# Tuning a minibinder against an SRPBCC family protein

The starting design is an 85-residue minibinder with two helices. Its second helix lies in a largely hydrophobic groove of the target, an SRPBCC family protein from Paracoccaceae, while the first runs alongside, against a target helix.

Target: MKFSSQEDIEAPAQAVFAALCDHEQFQRVMQQRGIAMRRVDDRPEVGPGMAWEIDFKFRGRARKLRCLVTEVQAPERLGLSNESDGLTGDVAISVVTLAPNRSRLLVLVEMKPKNLSARLLLQSMRFAKGSLDRKFKSRLHDWAVQMCRSGQVNSG

Starting binder: LAKFVAKLVALLLEILDEEEEEFEEEEEEEEEEEEEEEEGRNGRIRRLIYLVFAYLFLIFLKIMALLEEMEEELEEEEEERRRRR

Folding the sequences together gives this model.
């Protein structure tokens, strides 16, 4: 099952990518949300092999997931592989230069089942995918618009 | 199976609504801090990129957790059916 979205950002691709690769700030933001992220590698900078164990509570139950950086091609691509007991989720992020101060951020998420029960659930999500996709795109669009307003007023 | 789909959709929509509320509050706090510290335009854009990326990843984590929870419930129902036979 795949989800994708894209939004344009009024910033150079190099700046957008650098923010995406600020793993310390990312970890700090996630921890403020109650998600424990612990490094399981010793790399000093973002690169293939950087990894975390992620622990959090979801609806009163403890959940665990592993996140592994699989690809870094600055300033264009960042790939993550995420794994739990029943599912894998791959996140591919691409940054495309549109102009010297304008970039396009593309996010692709692909979830795959590890067992039969997970496969049945992912196929069942297909009945709701249209509604979820519309809501997801709407929220991302609203954030992208807000980001433009915070940086500068878009004048076309 | 139908009841699982309905539950899945309802919970996914609830997750999206809850995360939107939290991120709106967090964004307002960042704007207030920025005004106090006199950060430049580039610093503000960088922080908004962090927040958007964190928001997307958090939703992704919760979706994976929800699917795993539903998988466990489906397996428990299958085991109960076998025991009653």

All structures here are computed, as is every verdict on binding; nothing is measured. Substitutions always refer to the binder.

## The groove and its charged rim

The first mutant is Val5Ala + Met64Arg + Glu72Gln. Val5 touches target Ser124, Met64 sits against target Leu65 and Leu87, and Glu72 pairs with target Arg61 and Arg63. Predicted affinity falls, and the binder cannot be placed reliably. Burying arginine among leucines is one plausible cause.

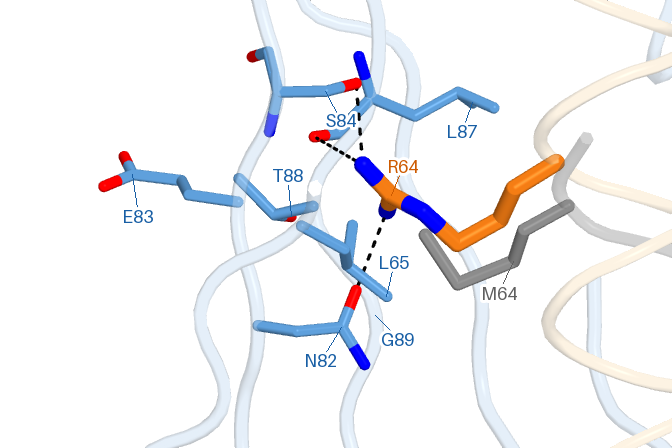
Met64Arg near target Leu65 and Leu87, with the old side chain gray, the new one orange and target residues blue. In every panel, a dashed line is a polar contact in that particular model; the description keeps to bonds found in a majority of the models.

Phe57Asn + Lys62Thr + Ala65Tyr alters the middle of helix 2. Phe57 contacts target Phe26, Met30 and Ile54, Lys62 meets target Phe58, and Ala65 faces target Phe56 and Phe58. The result is a predicted loss, with no dependable pose. Asparagine may be too polar here, or tyrosine too large.

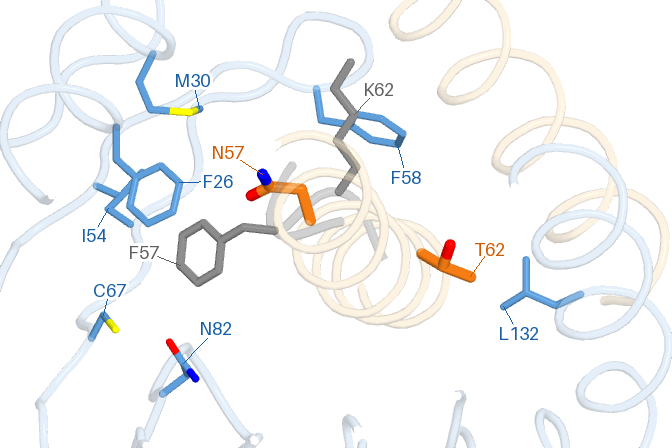
Phe57Asn and Lys62Thr with target Phe26, Met30, Ile54 and Phe58.

In Glu68Gln + Leu74Ile + Glu75Lys, Glu68 starts hydrogen-bonded to the backbone of target Asp85, close to its like charge; the other two touch target Ser117. The mutant is predicted to be tolerated. Gln68 still bonds to Asp85, while positions 74 and 75 lose steady contact, suggesting they contribute little.

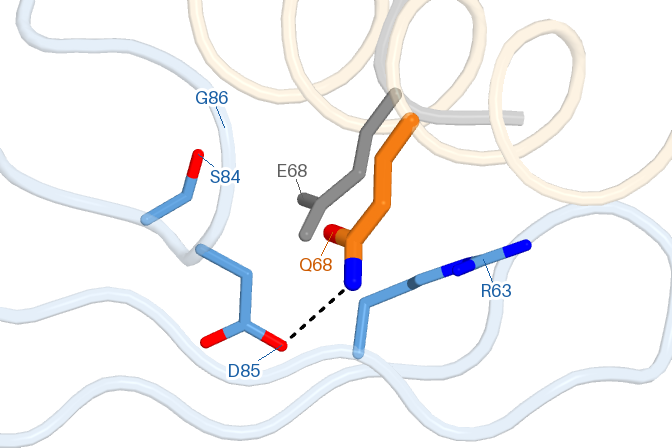
Glu68Gln beside target Arg63 and Asp85.

Glu20Asp + Leu58Val + Leu61Ala shortens a salt-bridge partner of target Arg139 and two leucines that share target Ile35. Predicted affinity holds steady. Asp20 keeps the bridge and Ala61 retains only target Phe56, so this part of the groove apparently accepts less bulk.

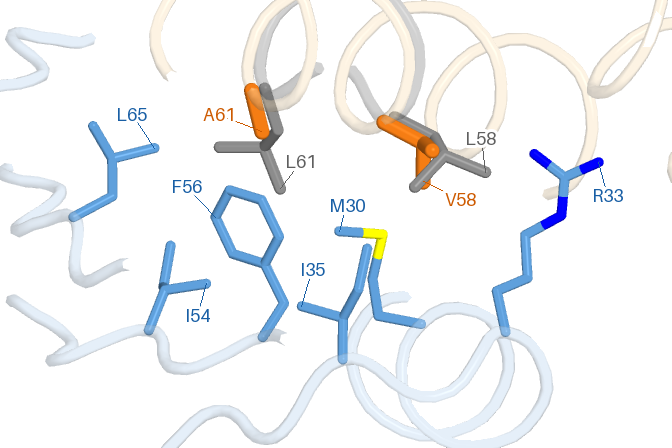
Leu58Val and Leu61Ala near target Met30, Ile35 and Phe56.

Next is Asp17His + Glu22Pro + Ala65Ile. Asp17 pairs with target Lys135 and Arg139, Glu22 with target Arg33, and Ala65 faces the two target phenylalanines. This is predicted to be damaging and leaves the pose uncertain. Proline could disrupt helix 1, and isoleucine could crowd position 65.

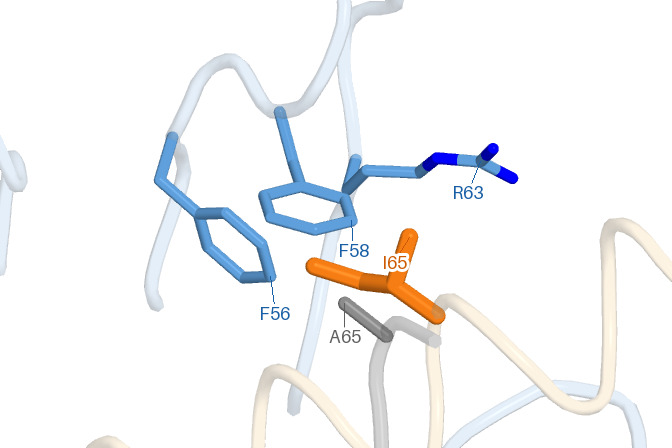
Ala65Ile facing target Phe56, Phe58 and Arg63.

## The strands beneath helix 2 and nearby sites

Glu20Asp + Tyr50Asn + Phe60Leu revisits the partner of target Arg139. Tyr50 touches target Gln25, and Phe60 lies over target Asn82, Gly89, Val91 and Val109. Predicted affinity rises, and all three substitutions carry forward. Leu60 contacts target Val109 and Met111, perhaps fitting the sheet more easily than a ring. Asp20 and Asn50 keep their partners.

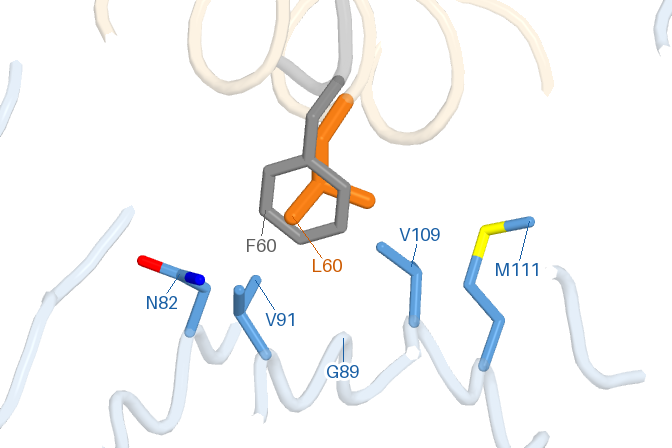
Phe60Leu over target Val91, Val109 and Met111.

Glu31Ile + Leu56Thr + Phe57Met follows. Glu31 grazes target Gln146, Leu56 touches target Phe136, and Phe57 fills the pocket by target Phe26 and Met30. A predicted gain makes this the best design so far. Thr56 adds target Val91 and Val107, while Met57 keeps Phe26 and Met30. Less bulky side chains may seat the helix better, since binder Leu48 and Leu51 now reach target Trp143.

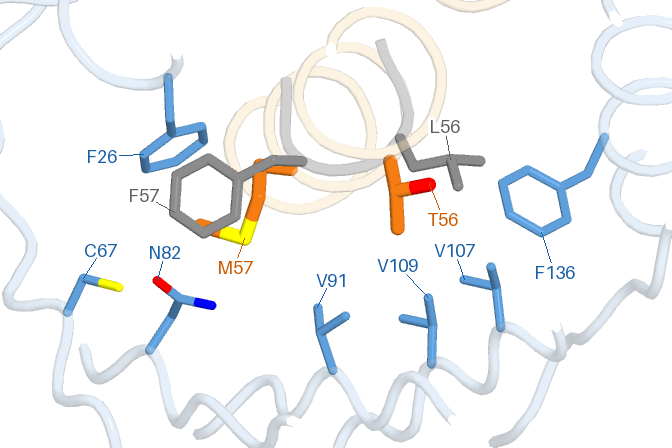
Phe57Met and Leu56Thr among target Phe26, Val91, Val107 and Phe136.

Glu24His + Arg44Lys + Thr56Leu restores that leucine, changes a partner of target Arg139, and replaces an arginine skimming target Met147. Predicted affinity drops. His24 has no steady partner, Leu56 misses target Val91, and the new Trp143 contacts disappear. Either the lost salt bridge or poorer seating could be responsible.

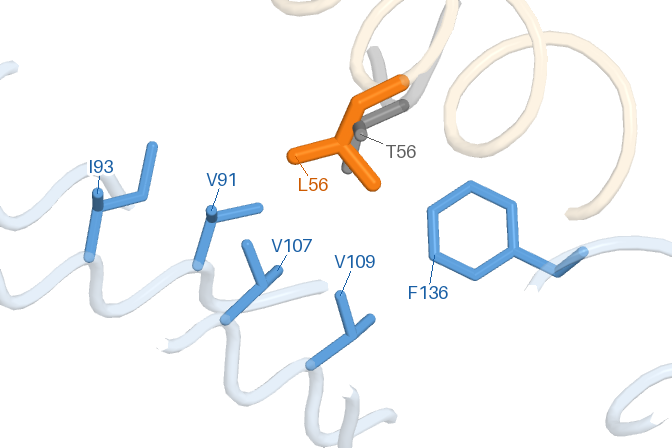
Thr56Leu near target Val91, Val107 and Phe136.

Asp17Ala + Glu22Thr + Ile31Phe changes the partners of target Lys135 and Arg33, plus a residue just reaching target Gln146. Predicted binding is essentially unchanged. Both salt bridges go, but binder Asp20 picks up Lys135 and Phe31 meets target Gln146 and Met147, possibly compensating.

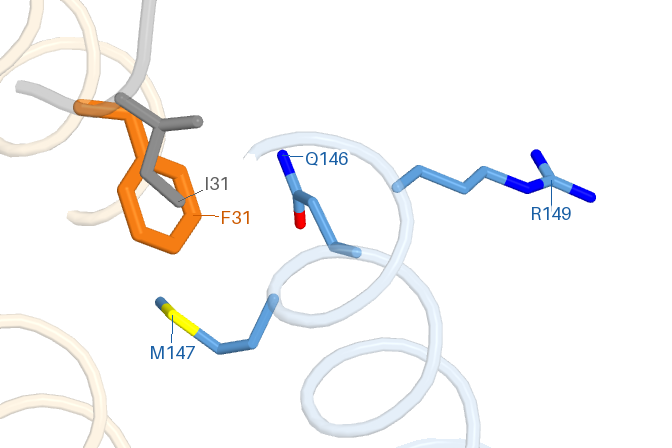
Ile31Phe beside target Gln146 and Met147.

In Leu12Tyr + Leu60Tyr + Glu72Asn, Leu12 initially brushes target Met125, Leu60 rests on target Gly89, Val109 and Met111, and Glu72 pairs with target Arg63. The predicted loss is large, and no trustworthy pose emerges. Phenylalanine was accommodated at 60 earlier, so a buried hydroxyl there is a suspect, alongside crowding at 12.

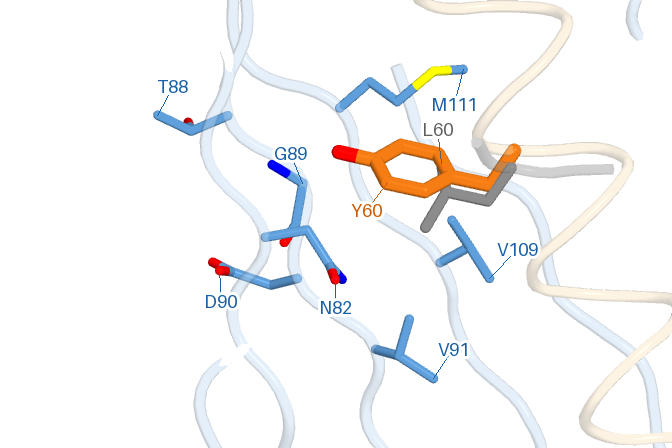
Leu60Tyr over target Gly89, Val109 and Met111.

Leu11Glu + Ile59Val + Glu71Met involves residues that respectively touch target Arg59, graze target Phe3 and hydrogen-bond to target Asn115. The combination is predicted to be neutral. Glu11 forms a salt bridge with Arg59, and Met71 trades the hydrogen bond for contacts including target Leu87 and Leu121. Extra contacts need not improve the prediction.

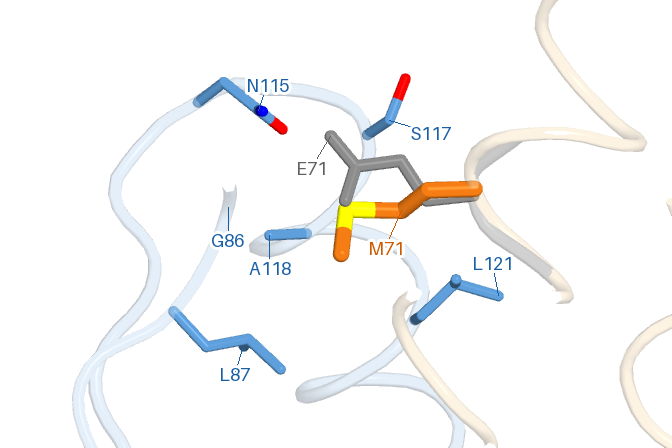
Glu71Met near target Leu87, Asn115 and Leu121.

Phe53Trp + Ala54Asp + Leu61Met returns to the groove, where Phe53 sits among target Leu20, Phe26 and Ile93, Ala54 touches target Val29, and Leu61 meets target Ile54 and Phe56. Predicted affinity falls. Trp53 loses Leu20, Met61 loses Ile54, and Asp54 puts a charge against target Val29 and Met30, which is probably costly.

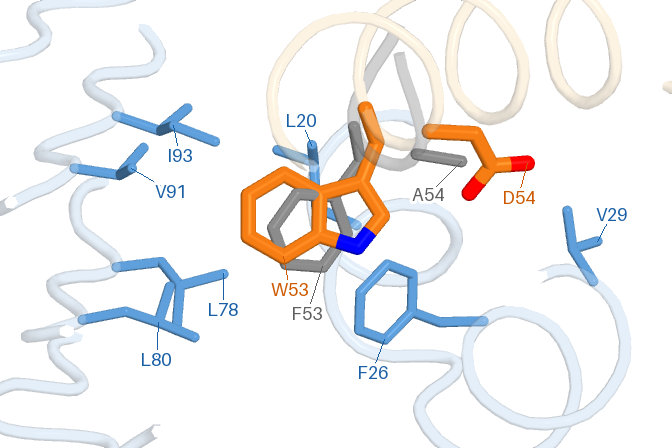
Phe53Trp and Ala54Asp near target Leu20, Phe26, Val29 and Ile93.

## The target's C-terminal helices and adjoining surfaces

Leu12Ile + Leu51Trp + Met70Tyr changes a light contact with target Met125 and contacts with target Trp143 and Leu121, respectively. It is predicted to be advantageous and is kept. Ile12 sits more firmly against Met125, while the aromatics retain their partners and may cover them better. The contacts do not single out a cause.

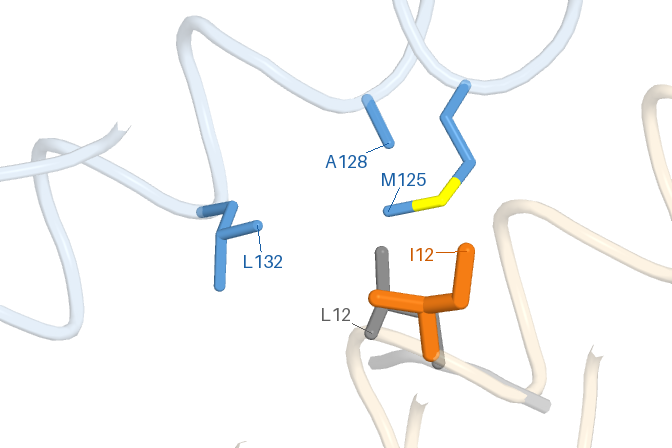
Leu12Ile beside target Met125, Ala128 and Leu132.

With Val9Asn + Asp20Ser + Ile45Arg, the outgoing residues respectively touch target Phe127 and Ala128, pair with target Arg139, and contact target Ala11. Predicted affinity rises, so these substitutions stay. Asn9 hydrogen-bonds to the backbone of target Ser124, and Arg45 extends to target Met147. Those additions may outweigh the salt bridge that Ser20 gives up.

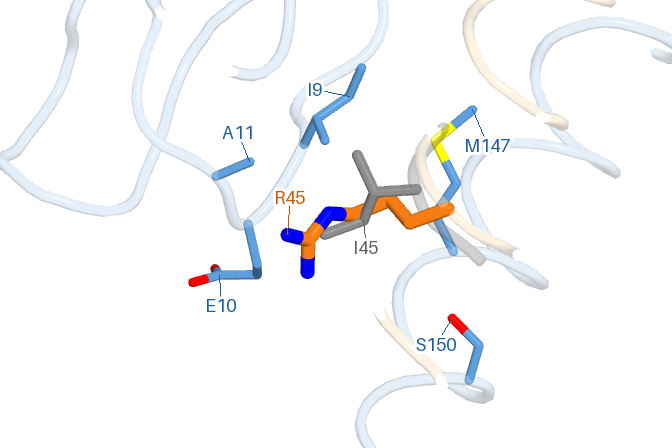
Ile45Arg near target Ala11 and Met147.

Then comes Glu27Phe + Val52Met + Glu72Pro. Glu27 bonds to target Arg139, Trp143 and Gln146, Val52 touches target Leu140 and Trp143, and Glu72 pairs with target Arg61 and Arg63. The outcome is a predicted loss. Met52 keeps its neighbors, but Phe27 and Pro72 have no steady partners, pointing to lost polar bonds or helix strain.

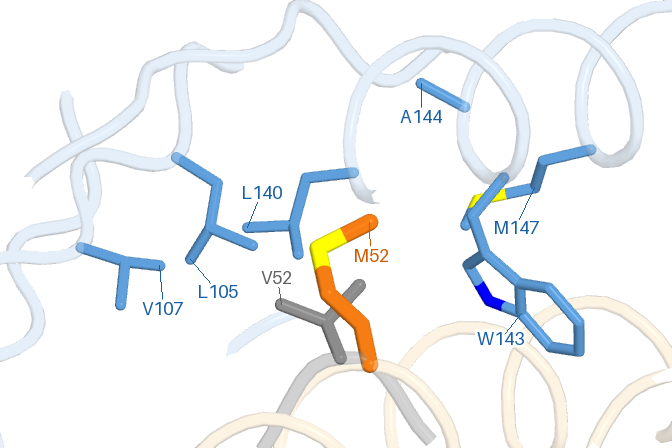
Val52Met near target Leu140 and Trp143.

Leu13Ile + Glu24Ser + Glu27Phe replaces both glutamates paired with target Arg139, and a leucine spanning target Ala128 to Lys135. This is predicted to be damaging. Ile13 loses Ala128, and although Ser24 and Phe27 both meet target Trp143, that probably cannot replace the salt bridges.

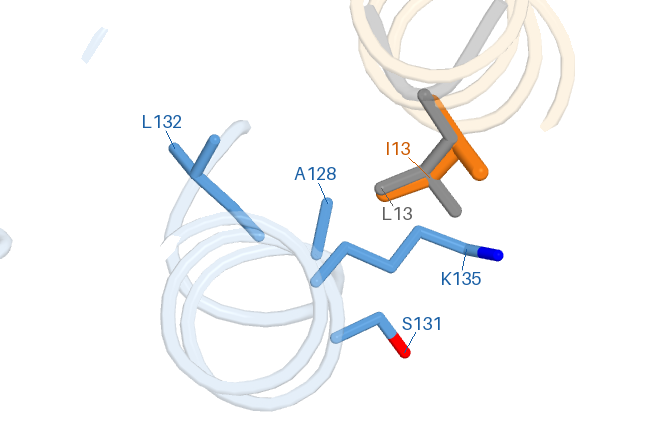
Leu13Ile along target Ala128, Ser131, Leu132 and Lys135.

In Leu16Val + Phe23His + Glu26Tyr, Leu16 starts against target Leu132, Lys135 and Phe136, Phe23 against target Val29, Arg33 and Trp143, and Glu26 paired with Arg33. Predicted affinity falls sharply. Val16 misses Phe136, His23 keeps only faint contacts, and Tyr26 swaps the salt bridge for a hydrogen bond to target Gln32. Helix 1 likely loses several anchors together.

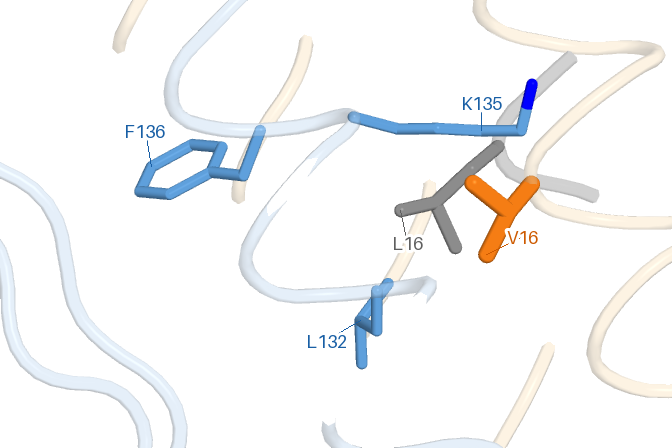
Leu16Val beside target Leu132, Lys135 and Phe136.

Leu48Phe + Ile63Trp + Ala65Met enlarges three side chains. Leu48 touches target Trp143 and Met147, Ile63 target Met111 and Met125, and Ala65 target Phe56 and Phe58. A large predicted loss follows, without a credible pose. Overfilling the groove is the likely explanation.

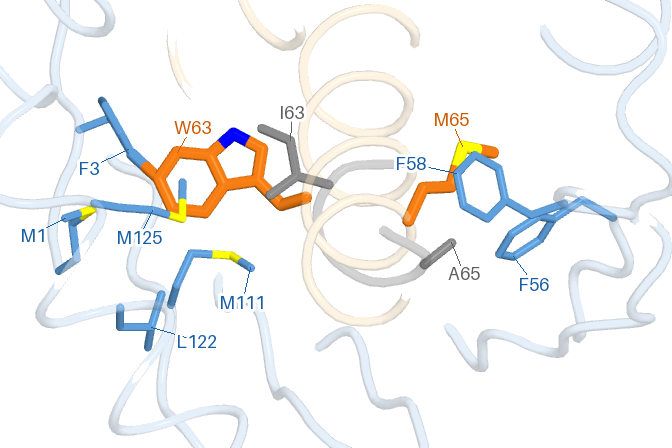
Ile63Trp and Ala65Met near target Phe56, Phe58, Met111 and Met125.

## What the predictions favor

The best design overall is the one completed by Val9Asn + Asp20Ser + Ile45Arg. Its modelled interface is confident, and its predicted binding is far better than the starting design's.

Final binder: LAKFVAKLNALILEILDEESEEFEEEEEEEIEEEEEEEEGRNGRRRRLINWVFAYTMLILLKIMALLEEYEEELEEEEEERRRRR

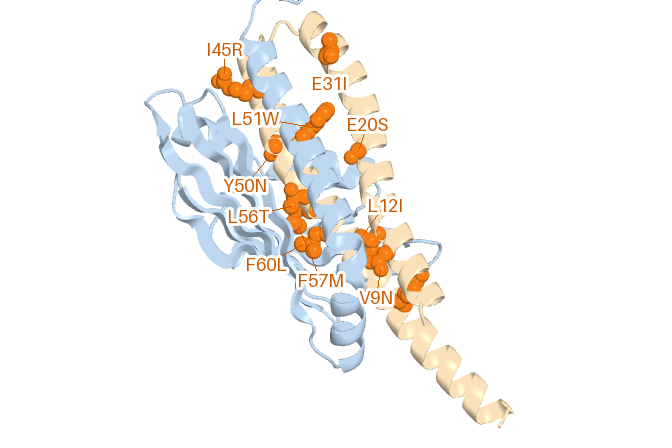
The final complex, with the target pale blue, the binder pale orange and side chains that differ from the start as orange spheres.

Because substitutions came in groups, single-position preferences remain inferences. The predictions favor a mostly hydrophobic helix 2 of moderate bulk: Phe53, Met57, Leu60, Ile63 and Met64 in the groove, a compact Thr56, and alanine at 54 and 65. Aromatics suit positions 51 and 70, against target Trp143 and Leu121.

On helix 1, they favor nonpolar side chains at 12, 13, 16 and 23, with Asn9 bonding to the target backbone. Around the rim, binder Glu24, Glu26, Glu27 and Glu72 complement the target's arginines, whereas the acids at 17, 20 and 22 appear dispensable.

The changes to avoid are charges in hydrophobic sites, prolines within the helices, removal of the glutamates paired with target Arg139 in the final design, and extra bulk at 63 or 65. Every mutant that enlarges Ala65 is a predicted loss with an uncertain pose.